Designing a minibinder against a polyketide cyclase/dehydrase

How does a small protein cover a surface that is both oily and charged? The target, a polyketide cyclase/dehydrase from Actinomycetes, presents leucines, valines and a tryptophan close to several arginines. A binder has to shield the nonpolar groups from water without leaving buried charges unpartnered. All structures and outcomes here come from a structure prediction model, and no binding was measured.

The target sequence is: MDEVSISIAAAPGRVWRLVSDVTGMGRFSPECTGGRWVGPASGPAVGARFRGSNRRGLIFWTTDCTVVECEEEKVFAFEVAQSKVRWGYRIEPEGAGVVLTEWREHFGRPNLLIRAVDASGLVGFRRERLMVEGMRATLARIREAAERG

The starting binder, a helical protein of 92 residues, is: SRPLKRAVHRLIRRIARLMRAINRIAREIGEDDAEPVYEALFGIYIKLMFLDFDDDGDDDDADRRRIADLEDVLRELYRQEDALRRLRRRLQ

Predicted structure:
Amino acid sequence: MDEVSISIAAAPGRVWRLVSDVTGMGRFSPECTGGRWVGPASGPAVGARFRGSNRRGLIFWTTDCTVVECEEEKVFAFEVAQSKVRWGYRIEPEGAGVVLTEWREHFGRPNLLIRAVDASGLVGFRRERLMVEGMRATLARIREAAERG
Amino acid sequence: SRPLKRAVHRLIRRIARLMRAINRIAREIGEDDAEPVYEALFGIYIKLMFLDFDDDGDDDDADRRRIADLEDVLRELYRQEDALRRLRRRLQ
Repeated sequence: MDEVSISIAAAPGRVWRLVSDVTGMGRFSPECTGGRWVGPASGPAVGARFRGSNRRGLIFWTTDCTVVECEEEKVFAFEVAQSKVRWGYRIEPEGAGVVLTEWREHFGRPNLLIRAVDASGLVGFRRERLMVEGMRATLARIREAAERG
Repeated sequence: SRPLKRAVHRLIRRIARLMRAINRIAREIGEDDAEPVYEALFGIYIKLMFLDFDDDGDDDDADRRRIADLEDVLRELYRQEDALRRLRRRLQ
């Protein structure tokens, strides 16, 4: 489990609108380039599904995501089917502003091949370091956007 | 079938051994110099996330598809190993 936090001088509602808008996620994440609600959903709600678009260098991929927690101004979390990782944002009051926490955790086992590759040490250690750095960068960009308003 | 499942497991073990060999060469060269190979390996890792290797009983068509996908991954990994060995020769 990885978890990072940042203090933001903005109202909880402002921060909520930024983190729960999957169509605007590409503004903040180093890897995510966008998101689109799929099926009957048109906004954040438990059970709503969205497709994430992602890029790193010349590598592009999509992810299938399902919202699993959605409490306005408090928590927004979703599960990525391909990686078996749950991502979440938690908003907590702090004076006139908030503390925004982003976390990731595994909710299932990756397939046997991914487990074998992770055990090789080649990709996992480097990816973990870059992941936490990316999470911090995401929070900083969210803070910048929220405080600009 | 058992022979197809054994073939899937053999290919997975070969991939793991090859990834370890690639890691050793990349460590000898250094992460900065080996960066292009690490980027290509990330692409392979992304492909692996989309492969279905959950054991769902005796389904020969699924096992044959798994074998083909694993053989494609092996070919890509051999290309990256060769690229690393060439780079190491140039840097030495």

Each mutant edits the binder, starting from the running best, and is compared with it.

What does Met49Leu do in the second helix? Computed binding stays about level, and methionine remains. Leucine keeps the contact with target Ser83 and adds Ile114, but the binder's Tyr45 loses its hydrogen bond to target Asp118, so gain and loss may cancel.

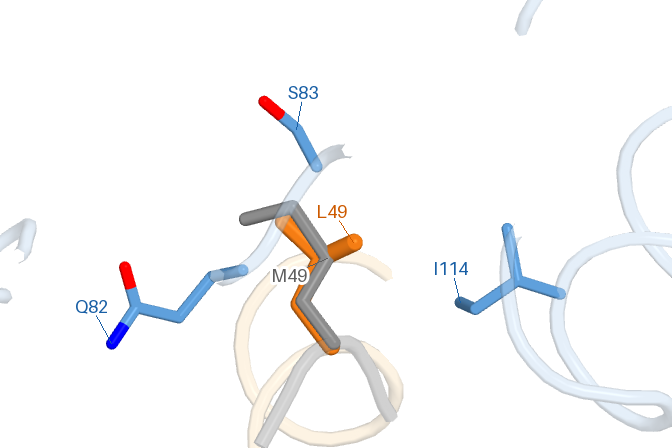
Met49Leu is shown near target Gln82, Ser83 and Ile114, with the old side chain gray, the new one orange and target residues blue. The close-ups each come from a single predicted structure, whose polar contacts are dashed; the discussion ignores those that don't recur across predictions.

What happens with Leu41Arg and Leu48Lys, in the same helix? Computed binding goes down, and both edits are dropped. Leu41 lay against target Leu122, while Leu48 met target Leu113 and Ile114 and made a backbone hydrogen bond to Asn111. The mutant cannot be placed reliably, so its contacts are unknown. Charges probably suit these oily patches poorly, though neither edit can be blamed alone.

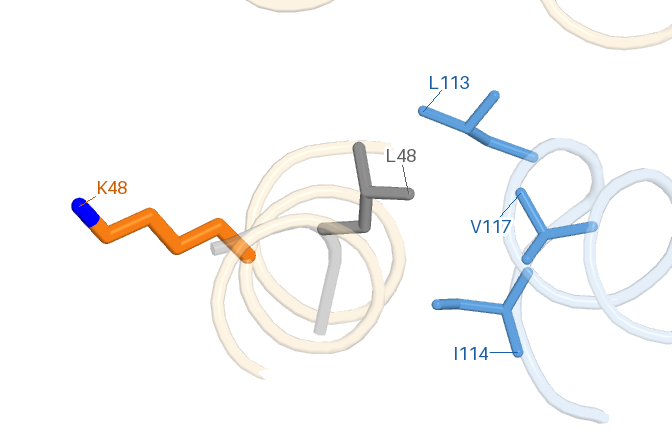
Leu48Lys is shown near target Leu113, Ile114 and Val117, with the mutant laid onto the earlier design's pose.

How do Leu48Ile and Phe50His fare at the end of that helix? This mutant is expected to be a stronger binder and becomes the running best. Isoleucine preserves the leucine's contacts. Histidine, like phenylalanine, rests against target Trp61 and Gln82, but it replaces simple packing on Thr62 with a hydrogen bond to that residue's backbone. A ring with polar atoms may suit this spot, although the edits' effects cannot be separated.

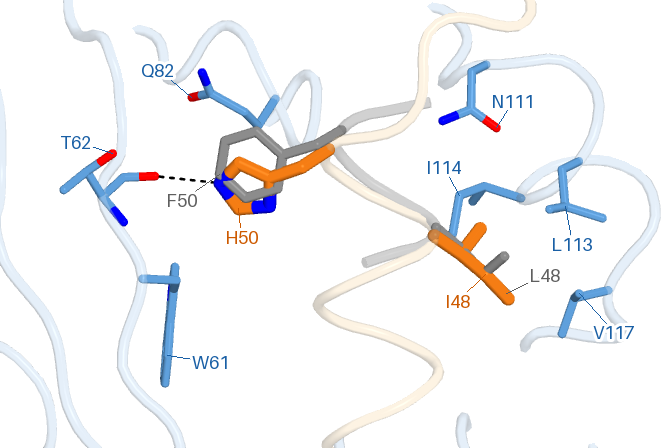
Leu48Ile and Phe50His are shown with target Trp61, Thr62, Gln82, Asn111, Leu113 and Ile114.

Does Glu39Asn, in the second helix, make a difference? Computed binding hardly moves, so glutamate stays. The salt bridge to target Arg56 disappears, as does the one from binder Glu35 to target Arg126. The binder's Asp54 may compensate by reaching target Asn111 and hydrogen bonding to the backbone of Leu112.

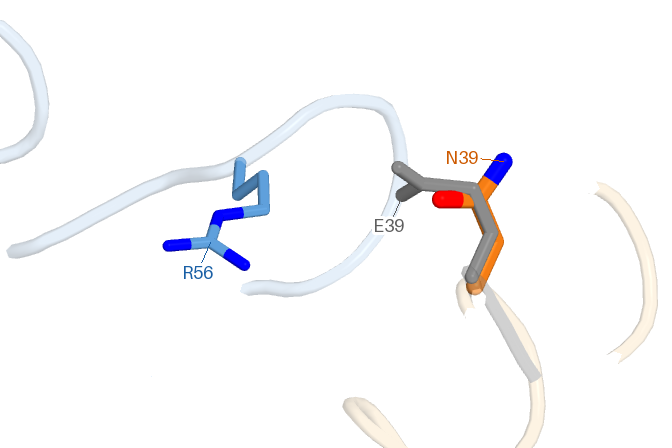
Glu39Asn is shown beside target Arg56.

What about its neighbor, with Tyr38Leu? Predicted binding is much the same, and the edit is set aside. Tyrosine covered target Leu122 and Arg126, whereas leucine finds no lasting partner. New contacts from binder Glu31 to target Phe125 and from binder Met49 to target Ile114 may offset the loss.

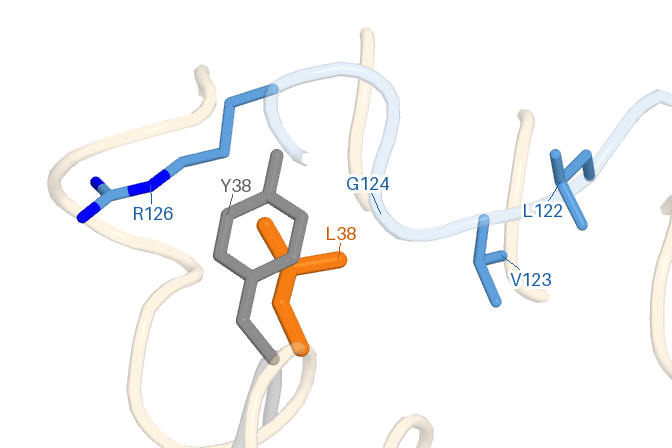
Tyr38Leu is shown with target Leu122, Val123, Gly124 and Arg126.

How does Glu35Gln, earlier in this helix, turn out? Computed binding holds steady, and the running best stands. Neutral glutamine gives up the salt bridge to target Arg126 and gains nothing stable. The bridge may be dispensable because binder Glu31 also pairs with that arginine.

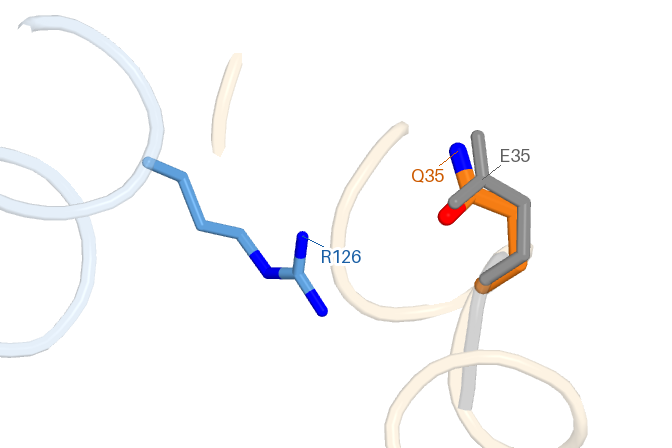
Glu35Gln is shown beside target Arg126.

What follows from Leu41Phe with His50Asp? The mutant is expected to bind about equally well and is not kept. Leu41 touched target Leu122 and Val123, while phenylalanine meets only Leu122. Aspartate merely grazes target Gln82, losing the histidine's contacts with Trp61 and Thr62. The contacts do not explain why these losses cost so little.

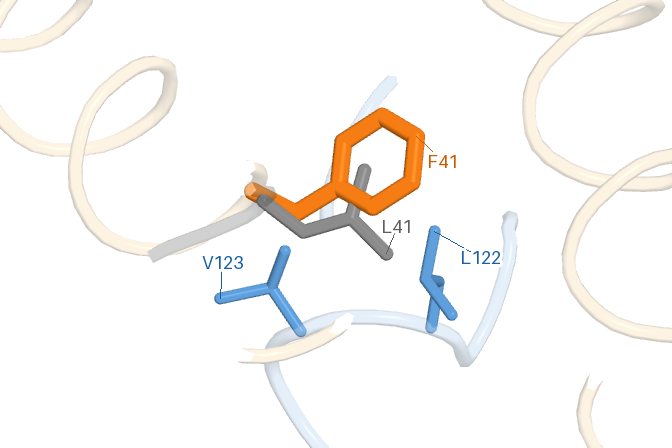
Leu41Phe is shown with target Leu122 and Val123.

What of Ala16Arg in the first helix, together with Glu31Asp in the following loop? Computed binding is essentially unchanged, and neither is carried forward. Arginine touches target Ala116 as alanine did, and aspartate retains the salt bridges to target Arg126 and Arg129, suggesting that either acid can reach them. Binder Met19 also picks up target Ser120.

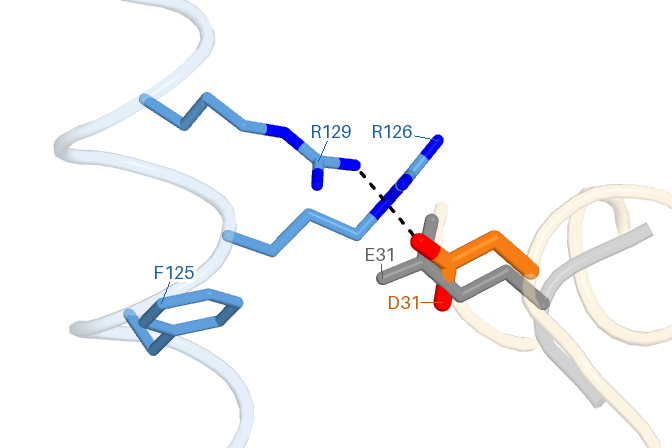
Glu31Asp is shown with target Phe125, Arg126 and Arg129.

How does the first helix take Asn23His? Predicted binding stays where it was, so asparagine remains. Histidine keeps the contact with target Leu122 and extends to Gly121, which has no side chain and probably offers little extra surface to bury.

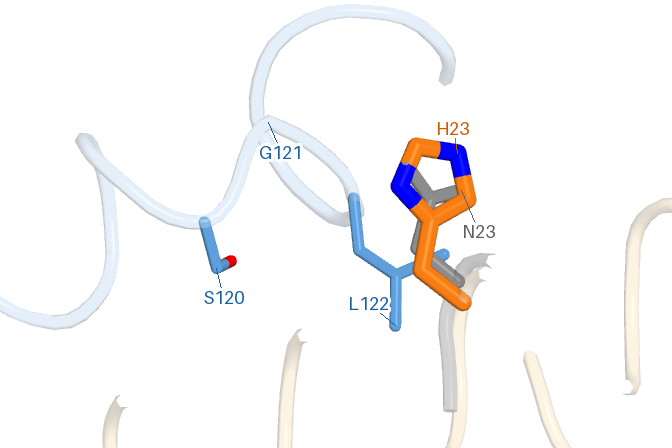
Asn23His is shown with target Ser120, Gly121 and Leu122.

What do Ala16Val and Met49His do together? Computed binding goes up, and both join the running best. Valine still rests on target Ala116, while histidine keeps the methionine's contacts with target Gln82 and Ser83 and adds Ile114. Nearby, binder Ile48 gains target Val117, binder Ile15 leaves target Leu113, and binder Tyr45 leaves target Ile114. The rearranged packing may fit better, but neither edit can claim the credit.

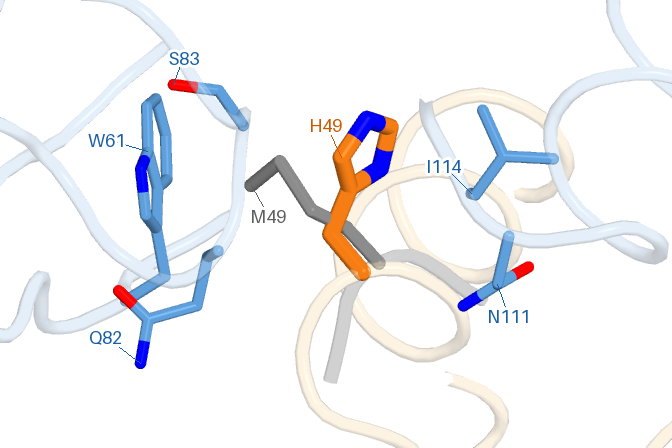
Met49His is shown with target Trp61, Gln82, Ser83, Asn111 and Ile114.

Where does Leu41Ala lead? It is expected to give a stronger binder, and it is kept. Alanine still touches target Leu122. The binder's Met19, Ile22 and Tyr38 gain target Ser120, Leu122 and Phe125 respectively, although its Ile12 loses target Leu113. A small side chain may let the surrounding residues settle onto the target, even though phenylalanine was tolerated here alongside another edit.

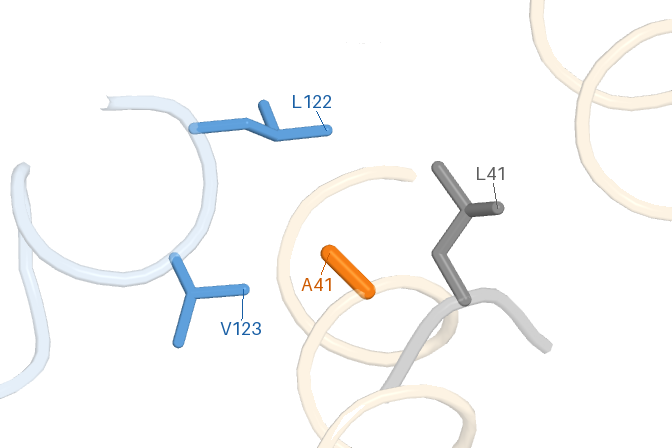
Leu41Ala is shown with target Leu122 and Val123.

What does Tyr45Met do, one helical turn along? Computed binding goes down, so tyrosine stays. It spanned target Val117, Asp118, Val123 and Arg127 and hydrogen bonded to Asp118, whereas methionine reaches only Val123. A slim, flexible chain apparently cannot replace the broad ring with its hydroxyl.

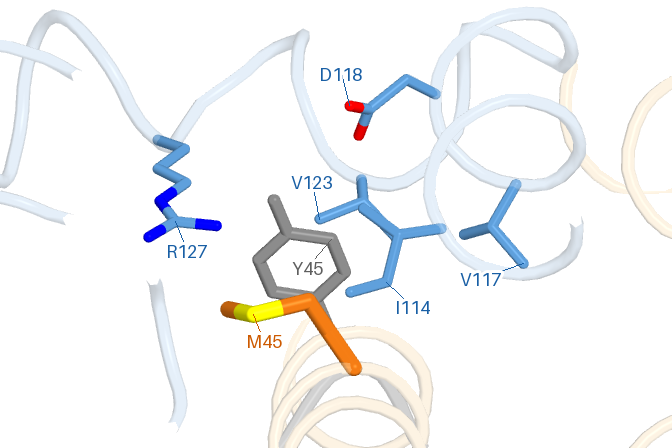
Tyr45Met is shown with target Ile114, Val117, Asp118, Val123 and Arg127.

How about Arg20Ser in the first helix, with Phe53Tyr in the loop after the second? This mutant is expected to be a weaker binder and is dropped. Tyrosine keeps the phenylalanine's contacts with target Asn111 and Leu113, but serine scarcely reaches target Ser120, where arginine lay. The binder's Met19, Tyr38 and Tyr45 each lose a packing contact, while its Ile12 regains target Leu113. Lost reach is a plausible cause, but the added hydroxyl cannot be ruled out.

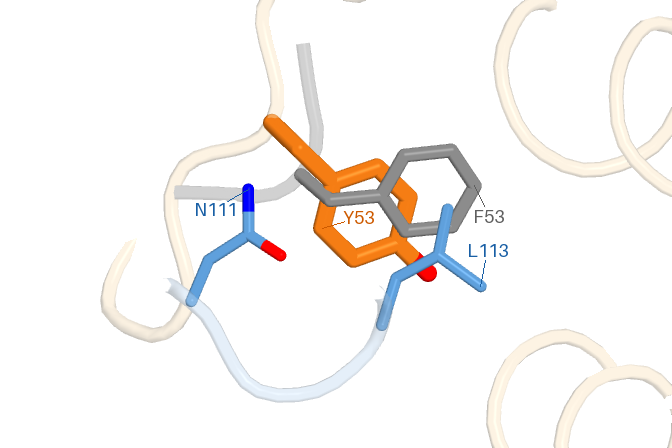
Phe53Tyr is shown with target Asn111 and Leu113.

Does Glu39Asp shift the prediction? Computed binding is about the same, and glutamate is retained. The shorter acid loses the salt bridge to target Arg56 and only brushes Ile59 and Arg126. As with asparagine here, the result suggests that this bridge contributes little.

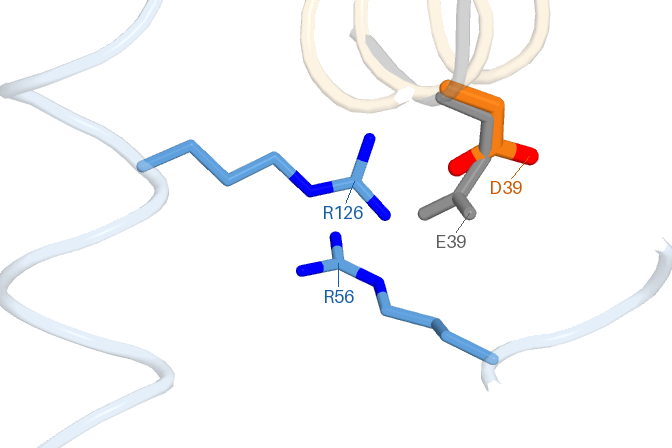
Glu39Asp is shown with target Arg56 and Arg126.

What comes of Val16Gly, back in the first helix? Computed binding goes up, making this the running best. Valine pressed against target Ala116 and Ser120, which glycine only skims. Binder Asn23 now hydrogen bonds to the backbone of target Ser120, binder Ile12 meets target Leu113, and binder Glu39 pairs with target Arg126. In exchange, binder Met19 leaves target Ser120, and binder Tyr45 loses target Val117 and its hydrogen bond to Asp118. Glycine usually destabilizes helices, but here it may permit a closer approach. Simple crowding is an incomplete explanation, since arginine and valine were both accommodated in paired edits.

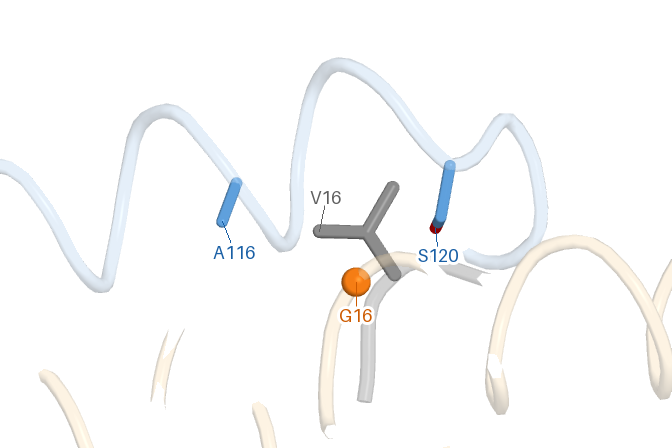
Val16Gly is shown with target Ala116 and Ser120.

How does the second helix respond to Tyr38Trp and Ile46Phe? Computed binding goes down sharply, and both are discarded. Tryptophan keeps the tyrosine's partners, target Leu122 and Arg126. Isoleucine touched only target Trp61, while phenylalanine also reaches the target's Glu31, Arg56 and Met131. Other contacts shift, and the binder's Glu31 and Glu39 lose salt bridges to target Arg129 and Arg126 respectively. The added bulk may force a poorer seating despite the new contacts, and either edit could be responsible.

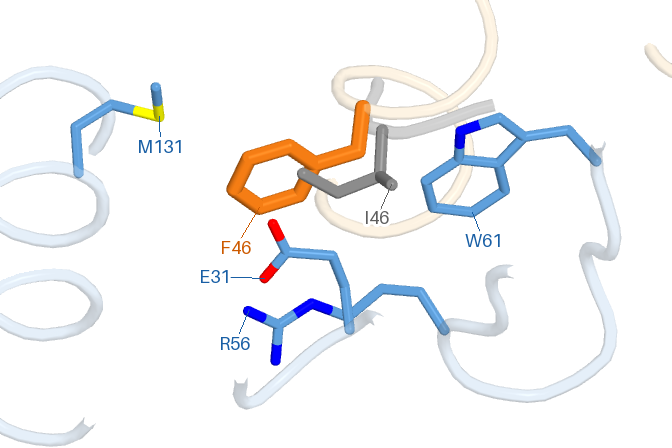
Ile46Phe is shown with target Glu31, Arg56, Trp61 and Met131, with the old binder laid onto the new pose.

What is the effect of Phe42Glu, midway along that helix? The mutant is expected to be a weaker binder, so phenylalanine stays. Its ring lay against target Arg56, Ile59 and Trp61. Glutamate keeps Arg56 and forms a salt bridge with target Arg127, but it abandons both nonpolar partners and sits near the target's negatively charged Glu31. Binder Asn23 also loses its hydrogen bond, though binder Tyr45 recovers its own. Lost packing and charge repulsion probably outweigh the gains.

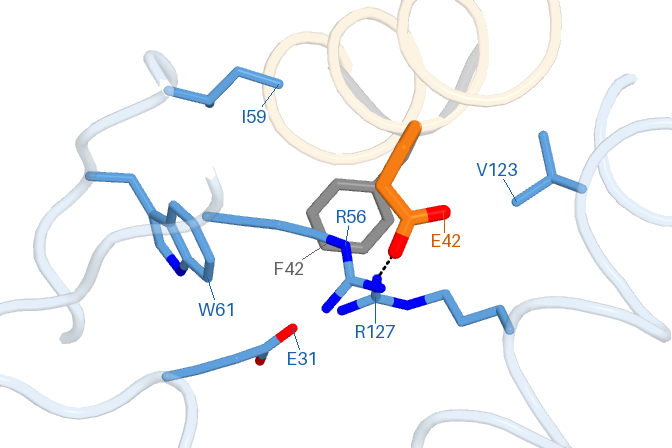
Phe42Glu is shown with target Glu31, Arg56, Ile59, Trp61, Val123 and Arg127.

The best design overall is the Val16Gly mutant, which differs from the start by Ala16Gly, Leu41Ala, Leu48Ile, Met49His and Phe50His. It is expected to be a far stronger binder than the start, and its interface is modelled with confidence.

Its sequence is: SRPLKRAVHRLIRRIGRLMRAINRIAREIGEDDAEPVYEAAFGIYIKIHHLDFDDDGDDDDADRRRIADLEDVLRELYRQEDALRRLRRRLQ

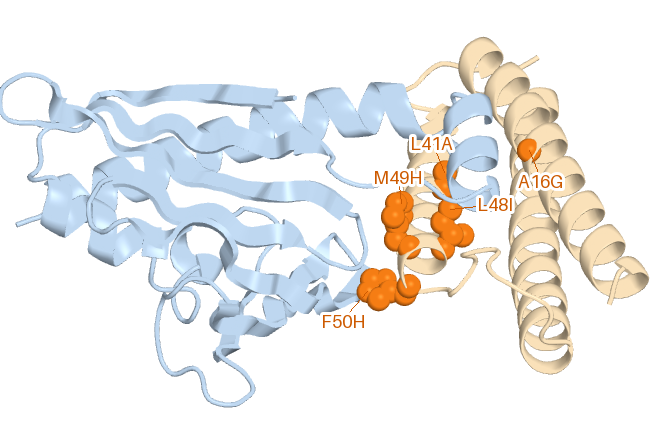
The whole final complex is shown with the target pale blue, the binder pale orange and the side chains that differ from the start as orange spheres.

What, then, does this target want? The predictions favor aromatic rings at binder positions 42 and 45, with phenylalanine against target Ile59 and Trp61 and tyrosine against target Val123. They favor small residues where the binder faces target Ala116 and Leu122, namely glycine at 16 and alanine at 41. On evidence from paired edits only, they also favor nonpolar isoleucine at 48 against target Leu113 and Ile114, histidines at 49 and 50 near target Gln82, and keeping the binder's Arg20 and Phe53.

Acids at binder positions 31, 35 and 39 complement the target's arginines, although either of the last two can be neutralized at little predicted cost. The predictions argue against positive charges at 41 and 48 together, an acid at 42, methionine at 45, and enlarging 38 and 46 at once.